The target is a DUF6878 domain-containing protein.

Target sequence: MQDNEQRESAPLSAPQRIAANRAAIFDALRADGVARAVASYTGSGDNGGPEGVQYELPDGRTLEPIPEVLQYRETCEWSGGTWQMTVTLKDWPLDDAITDVAMELVDEHFGGWENGDGASGEVVFDTADGSVVIEHRAYFTDSDYQEVRL

Starting minibinder: GLTLELVKEIQARERVKADPEVQVLFAEYKKNKGSIIAEFGDSAMGKRLLKVLKMQWYRAAGRVYSKLVRFNQRLTKEYEEQLAAQ

The two are predicted to dock like this:
């Protein structure tokens, strides 16, 4: 009997692409000896976005040049009277890959975070355990009552 | 009190907002948001389209911001090293 384990190149599902992208990020971070990558974000008043990626290396050196990492990327464009959605697999700068993963996680867990009083935070990629942790600070307005008799 | 890092962060945010690629992508997101909501409402496809458009904008903003922050960090480190050498 012939082994017909034929590996179909079935398209990855969205969760599978996200997992592959995250794994590739950690492989790239470890290949360069990065201990932590920290993606920052800030927003209020329905505007906001990422504020860059910082890399922490044990010896304090700077990660430069920024390496590229293979990522599944979903894009869309208006074409032919309809929206066209495309998934590609390309090398991207590590900054872009981390920003995409981080901001998608923030939007997923804290949807609308940039509205009203807003929020800020950091998404920490720790190579020691492969964890991704959102450290989120949601802002709110409170008041302090005082009176003075005159 | 003035911190050089705080001033640089304020300037970085202004530079990102002024970046031509960031402005184009932000305008594309805002323009298309209304039409996508009108055509697709709260459907899964509408939410997916808005997310993908938003991430295209975020990617450009994050790239510009990261470059500016790293540049400022190099300048700050060089300045501190010069002070320590005095």
């Amino acid at each position: 009997m012939q082994d017909n384990e034929q590996r179909e190149s079935a398209p990855l599902s969205a969760p599978q692409r996200i997992a592959a992208n995250r794994a590739a990020i950690f492989d790239a971070l470890r290949a360069d000896g990065v201990a932590r990558a920290v993606a920052s974000y800030t927003g209020s008043g329905d505007n906001g976005g990422p504020e860059g990626v910082q890399y922490e290396l044990p010896d304090g050196r700077t990660l430069e040049p920024i390496p590229e990492v293979l990522q599944y990327r979903e894009t869309c464009e208006w074409s032919g009277g309809t929206w066209q959605m495309t998934v590609t697999l390309k090398d991207w700068p590590l900054d872009d890959a981390i920003t995409d993963v981080a901001m998608e996680l923030v939007d997923e867990h804290f949807g609308g975070w940039e509205n009203g009083d807003g929020a800020s935070g950091e998404v920490v990629f720790d190579t020691a355990d492969g964890s991704v942790v959102i450290e989120h600070r949601a802002y709110f307005t409170d008041s302090d009552y005082q009176e003075v008799r005159l | 009190g003035l911190t050089l890092e705080l001033v640089k962060e304020i300037q970085a945010r202004e530079r990102v907002k002024a970046d031509p690629e960031v402005q184009v992508l932000f305008a594309e997101y805002k323009k298309n948001k209304g039409s996508i909501i009108a055509e697709f409402g709260d459907s899964a496809m509408g939410k997916r389209l808005l997310k993908v458009l938003k991430m295209q904008w975020y990617r450009a903003a994050g790239r510009v911001y990261s470059k500016l922050v790293r540049f400022n960090q190099r300048l700050t480190k060089e300045y501190e090293e010069q002070l320590a050498a005095q």

All structures and binding effects here are computational predictions, with no experimental measurements behind them.

## Mutant 1

Q: What does V52I/R63M/V69S do to the starting binder?

A: Predicted binding is about the same, so the start remains the working design. In binder helix 2, I52 keeps valine's packing against target E74, T75, C76 and M85. Binder M63 still touches target D96 but cannot form arginine's salt bridge, and position 69 stays marginal.

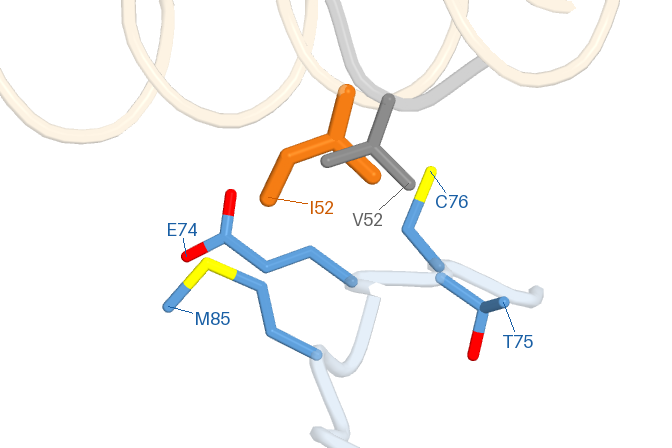
V52I beside target E74, T75, C76 and M85, with the old side chain gray, the new orange and the target's residues blue. Dashes in these pictures mark polar contacts in a single prediction; the text counts only contacts that most of the models share.

## Mutant 2

Q: How does I36W/L49E fare?

A: Predicted binding is far weaker, and the mutant is dropped. It cannot be placed reliably, so its contacts are unknown. Binder I36 and L49 ordinarily meet target W83 from helices 1 and 2; this hydrophobic patch may reject the extra bulk, the charge or both.

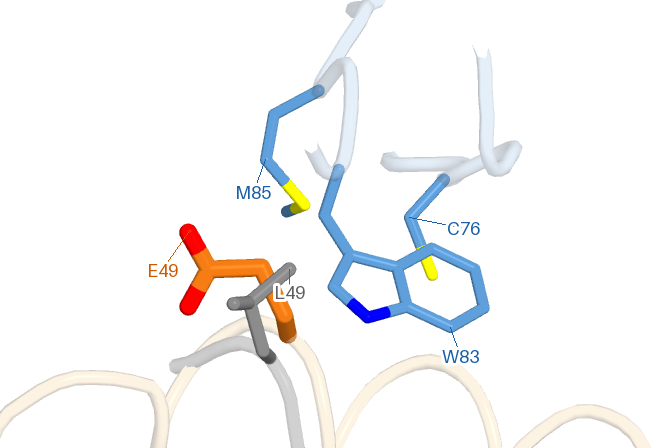
L49E with target C76, W83 and M85.

## Mutant 3

Q: What follows from K51E/G62A?

A: Little changes in predicted binding, and the working design stays. Binder position 51 exchanges a salt bridge to target E104 for like-charge contacts with E104 and D107. The new methyl group of binder A62 rests on target P50, possibly compensating.

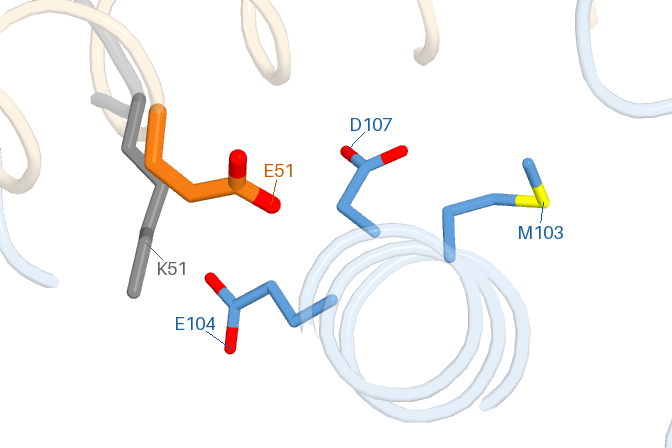
K51E near target M103, E104 and D107.

## Mutant 4

Q: What happens with M55Q/W57Y in helix 2?

A: Predicted binding is stronger, making this the working design. Binder Q55 gives up target M103 but keeps E104, an acidic neighbor that may prefer an amide. Binder Y57 hydrogen-bonds to target N47, which tryptophan only grazed. Either replacement could be responsible.

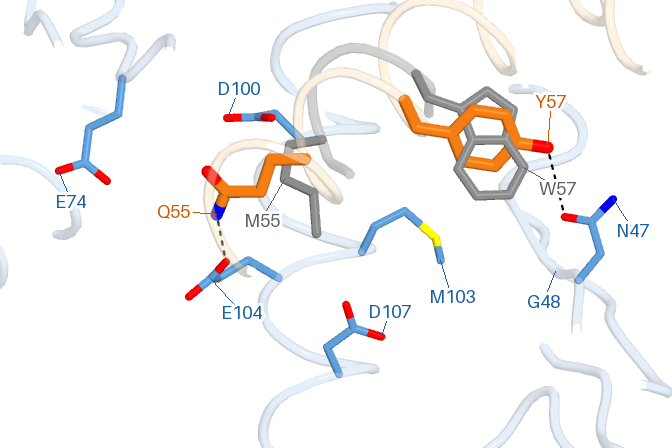
M55Q/W57Y among target N47, G48, M103 and E104.

## Mutant 5

Q: How does F26N/S35A in helix 1 compare?

A: It has weaker predicted binding and is set aside. Binder N26 loses the phenyl ring's packing against target D46 and N47, while binder A35 lacks the hydroxyl that bonded to target W83. Both losses plausibly loosen helix 1.

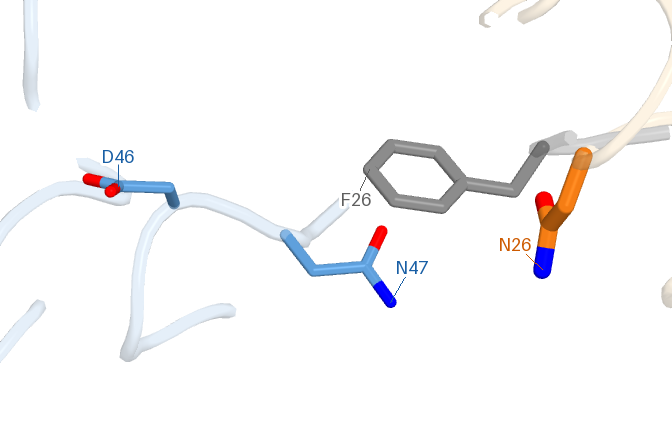
F26N beside target D46 and N47.

## Mutant 6

Q: What is the effect of K54N/R59A?

A: Predicted binding weakens, so neither replacement stays. Binder K54 had salt bridges to target D107 and E114, and binder R59 to target D100. The neutral replacements only skim target D107 and touch W92, suggesting that this acidic face favors positive partners.

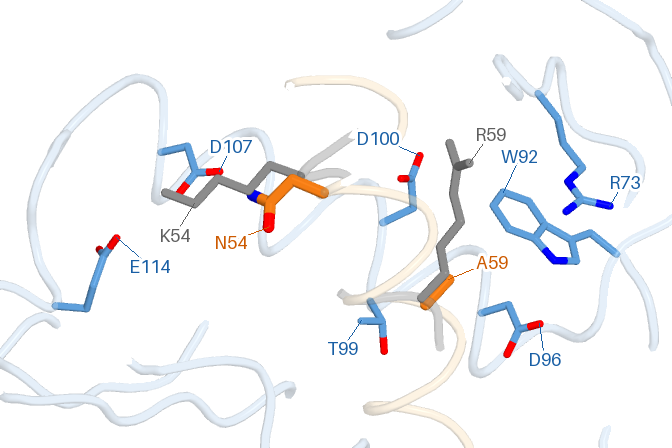
K54N/R59A with target W92, D100, D107 and E114.

## Mutant 7

Q: Where does E39D/L49I/Y57E lead?

A: To much weaker predicted binding, leaving the working design in place. The shorter binder D39 no longer reaches target T82, binder I49 keeps target W83 but loses M85, and binder E57 forfeits the hydrogen bond to target N47. Their separate costs are unknown.

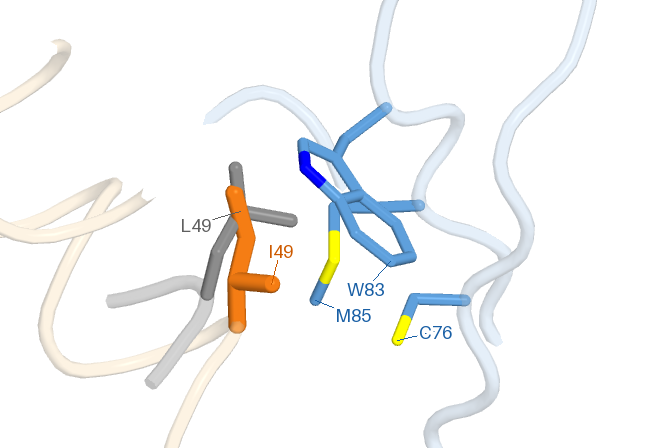
L49I against target C76, W83 and M85.

## Mutant 8

Q: What comes of R59K/S66D?

A: Predicted binding holds level, and the pair is not adopted. Binder K59 loses arginine's bond to the target E74 backbone but bridges to both D96 and D100, perhaps offsetting the lost bridge from binder R63. Binder D66, replacing a serine with only slight contacts, finds no lasting partner.

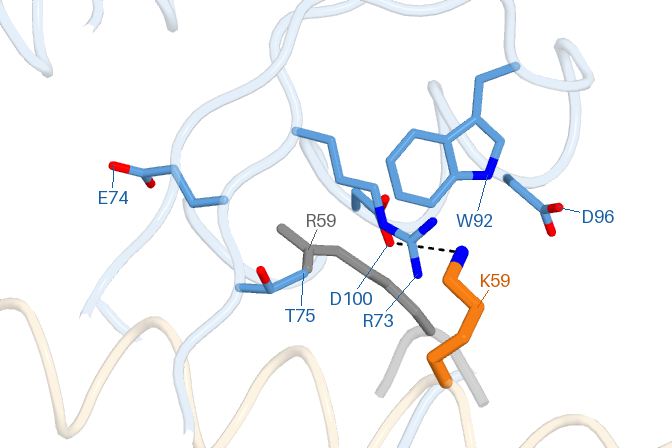
R59K near target E74, W92, D96 and D100.

## Mutant 9

Q: How does the binder respond to V16A/Y58R?

A: With similar predicted binding, so the working design stands. Binder R58 retains tyrosine's packing against target G49, P50 and M103 and forms salt bridges to D107 and E114. Binder K54 meanwhile loses target D107, so the two cations may compete. Position 16 has no stable contact either way.

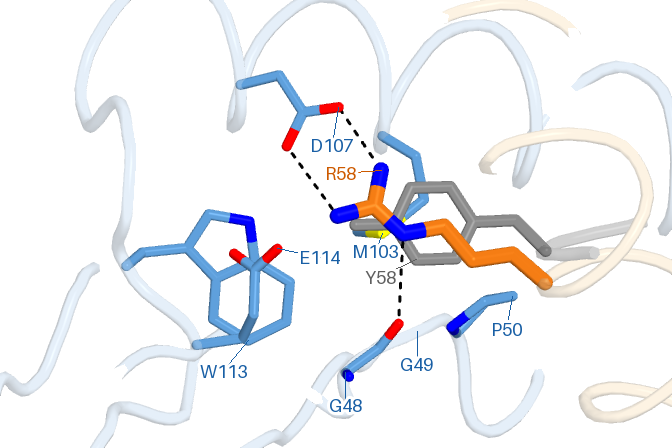
Y58R among target G49, P50, M103, D107 and E114.

## Mutant 10

Q: What does F26W/S66N/V69T bring?

A: Stronger predicted binding, and all three replacements carry forward. Where serine hardly reached, binder N66 hydrogen-bonds to target D96 and T99 and the backbones of V53 and D95, as suits an amide that both donates and accepts. This network is a likely contributor, though it is not tested alone. Binder W26 keeps a ring against target D46 and N47, and binder T69 remains peripheral.

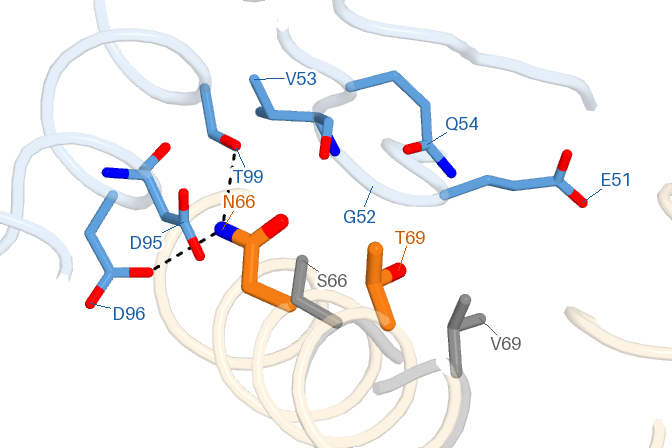
S66N/V69T with target V53, Q54, D95, D96 and T99.

## Mutant 11

Q: How does W26E/R63L turn out?

A: Predicted binding is weaker, and the pair is discarded. Binder E26 loses the ring's packing and puts an acid near target D46. Binder L63 touches target W92 and D96 but gives up the D96 salt bridge. Both add net negative charge, which probably suits these acidic sites poorly.

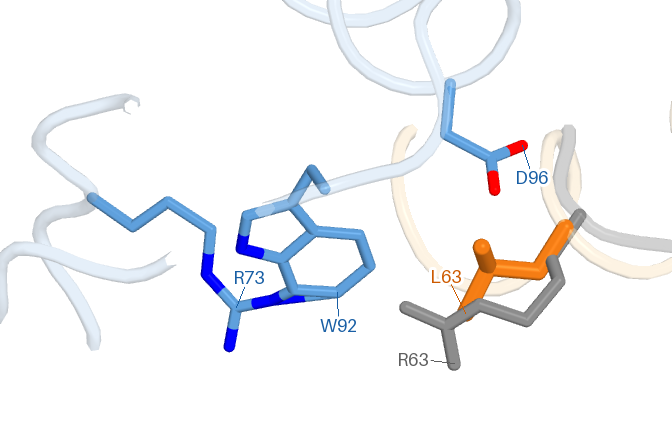
R63L beside target R73, W92 and D96.

## Mutant 12

Q: What results from R13H/Q55W/R59K?

A: Predicted binding becomes far weaker, so none is kept. Binder W55 stays against target E104 and bonds to D107, binder K59 switches the salt bridge from target D100 to E104, and position 13 remains unengaged. Lysine at 59 is tolerated in mutant 8, so the bulky tryptophan or the combination may be responsible.

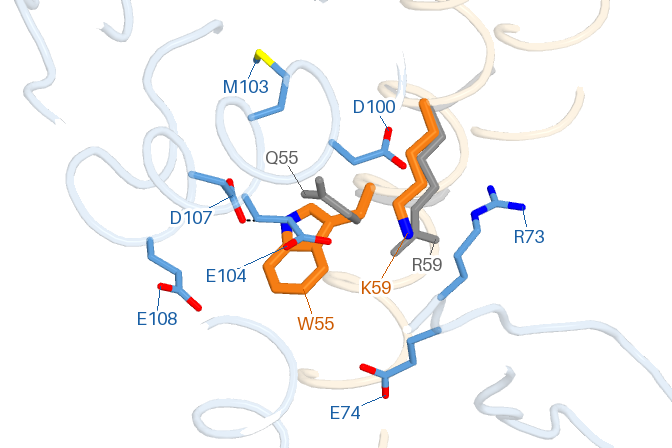
Q55W/R59K near target R73, D100, E104 and D107.

## Mutant 13

Q: How does W26T/R48F/N66K perform?

A: Its predicted binding is much weaker, and it is rejected. Binder K66 trades the hydrogen-bond network for a salt bridge to target D95 and contact with E51. Binder F48 packs more widely but loses the bridge to target E74, and binder T26 keeps only target N47. The binder also shifts, losing helix 1 contacts with target W83, which may add to the cost.

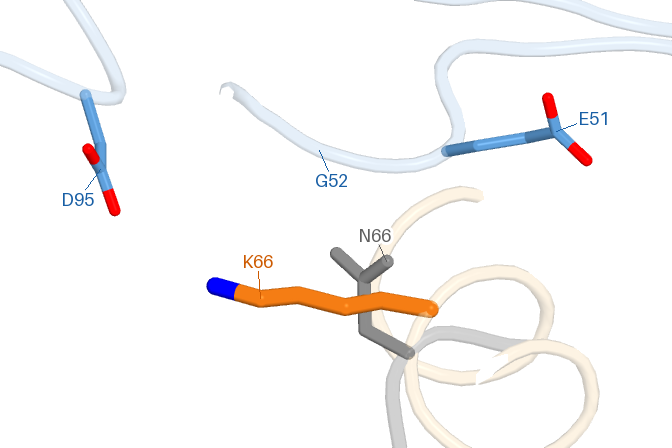
N66K with target E51, G52 and D95, the old binder superimposed on the new pose.

## Mutant 14

Q: What about I36G/G62V?

A: Far weaker predicted binding leaves the working design unchanged. No dependable placement emerges, so the reasons are tentative. Glycine removes the binder side chain lying against target W83, while valine at binder position 62 may crowd target P50 and T99, although the smaller alanine fits in mutant 3.

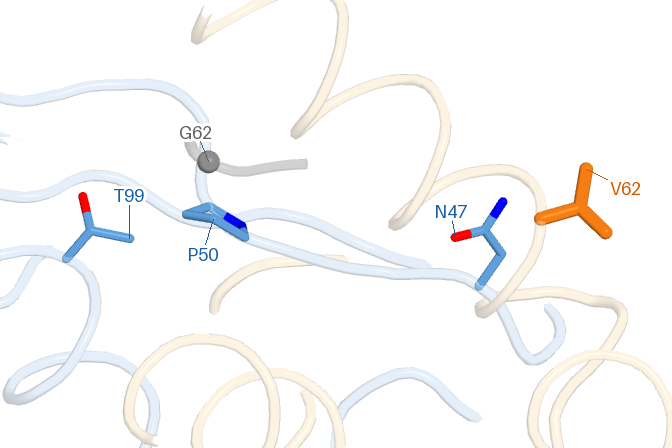
G62V near target N47, P50 and T99, the mutant overlaid on the earlier design's pose.

## Mutant 15

Q: What does Q23E/V24P do in helix 1?

A: It makes predicted binding stronger and becomes the working design. Neither position holds a target contact before or after, so direct contacts do not explain this. Elsewhere, binder L49 and Q56 regain target C76, and binder K51 again bridges to target E104, possibly through a subtle change in binder shape.

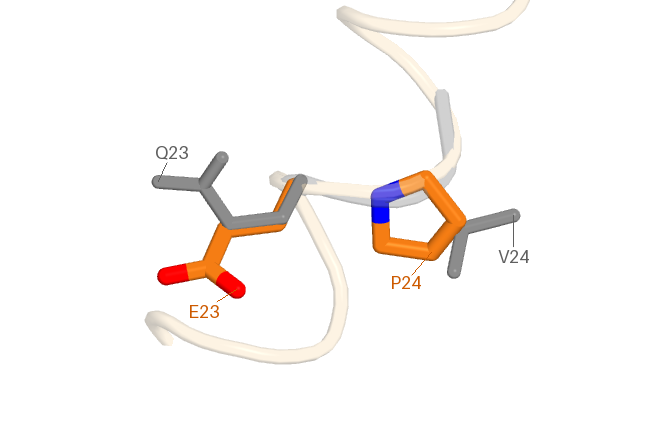
Q23E/V24P, with no target residue near enough to draw.

## Mutant 16

Q: What is the outcome of F40I/R48I/R70N?

A: Predicted binding weakens sharply, and the mutant is dropped. Binder I40 loses target W83, and binder I48 keeps target M85 without the E74 salt bridge. Binder N70 loses arginine's contacts with target V53, Y55, I66 and D95. The binder shifts, plausibly because several anchors go together.

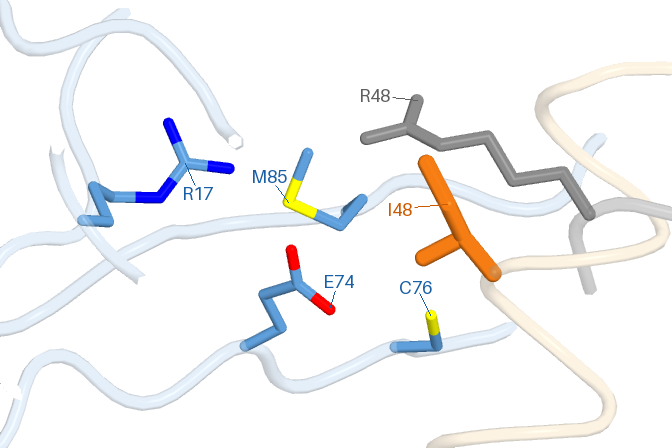
R48I beside target R17, E74, C76 and M85.

## What the target favors

The best design is mutant 15, carrying Q23E/V24P/F26W/M55Q/W57Y/S66N/V69T. Its interface is confidently modelled, and its predicted binding is far stronger than the start's.

Final sequence: GLTLELVKEIQARERVKADPEVEPLWAEYKKNKGSIIAEFGDSAMGKRLLKVLKQQYYRAAGRVYNKLTRFNQRLTKEYEEQLAAQ

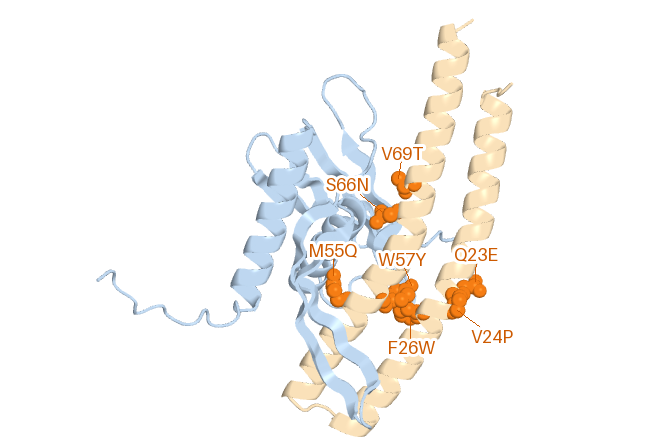
The final complex, with the target pale blue, the binder pale orange and side chains differing from the start as orange spheres.

The predictions favor hydrophobic binder residues at 36, 40, 49 and 52 around target C76, W83 and M85, flanked by hydrogen bonds from binder S35 and E39. They also favor an aromatic ring at binder position 26, amides at 55 and 66, and long, positive side chains at 48, 54, 59 and 70 facing the target's acids. Binder position 58 accepts tyrosine or arginine against target P50 and M103.

Because replacements come in groups, the warnings are inferences. The predictions argue against acids at binder positions 26, 49 and 57, glycine or tryptophan at 36, extra bulk at 55, valine at 62, lysine at 66, and removing several salt bridges at once.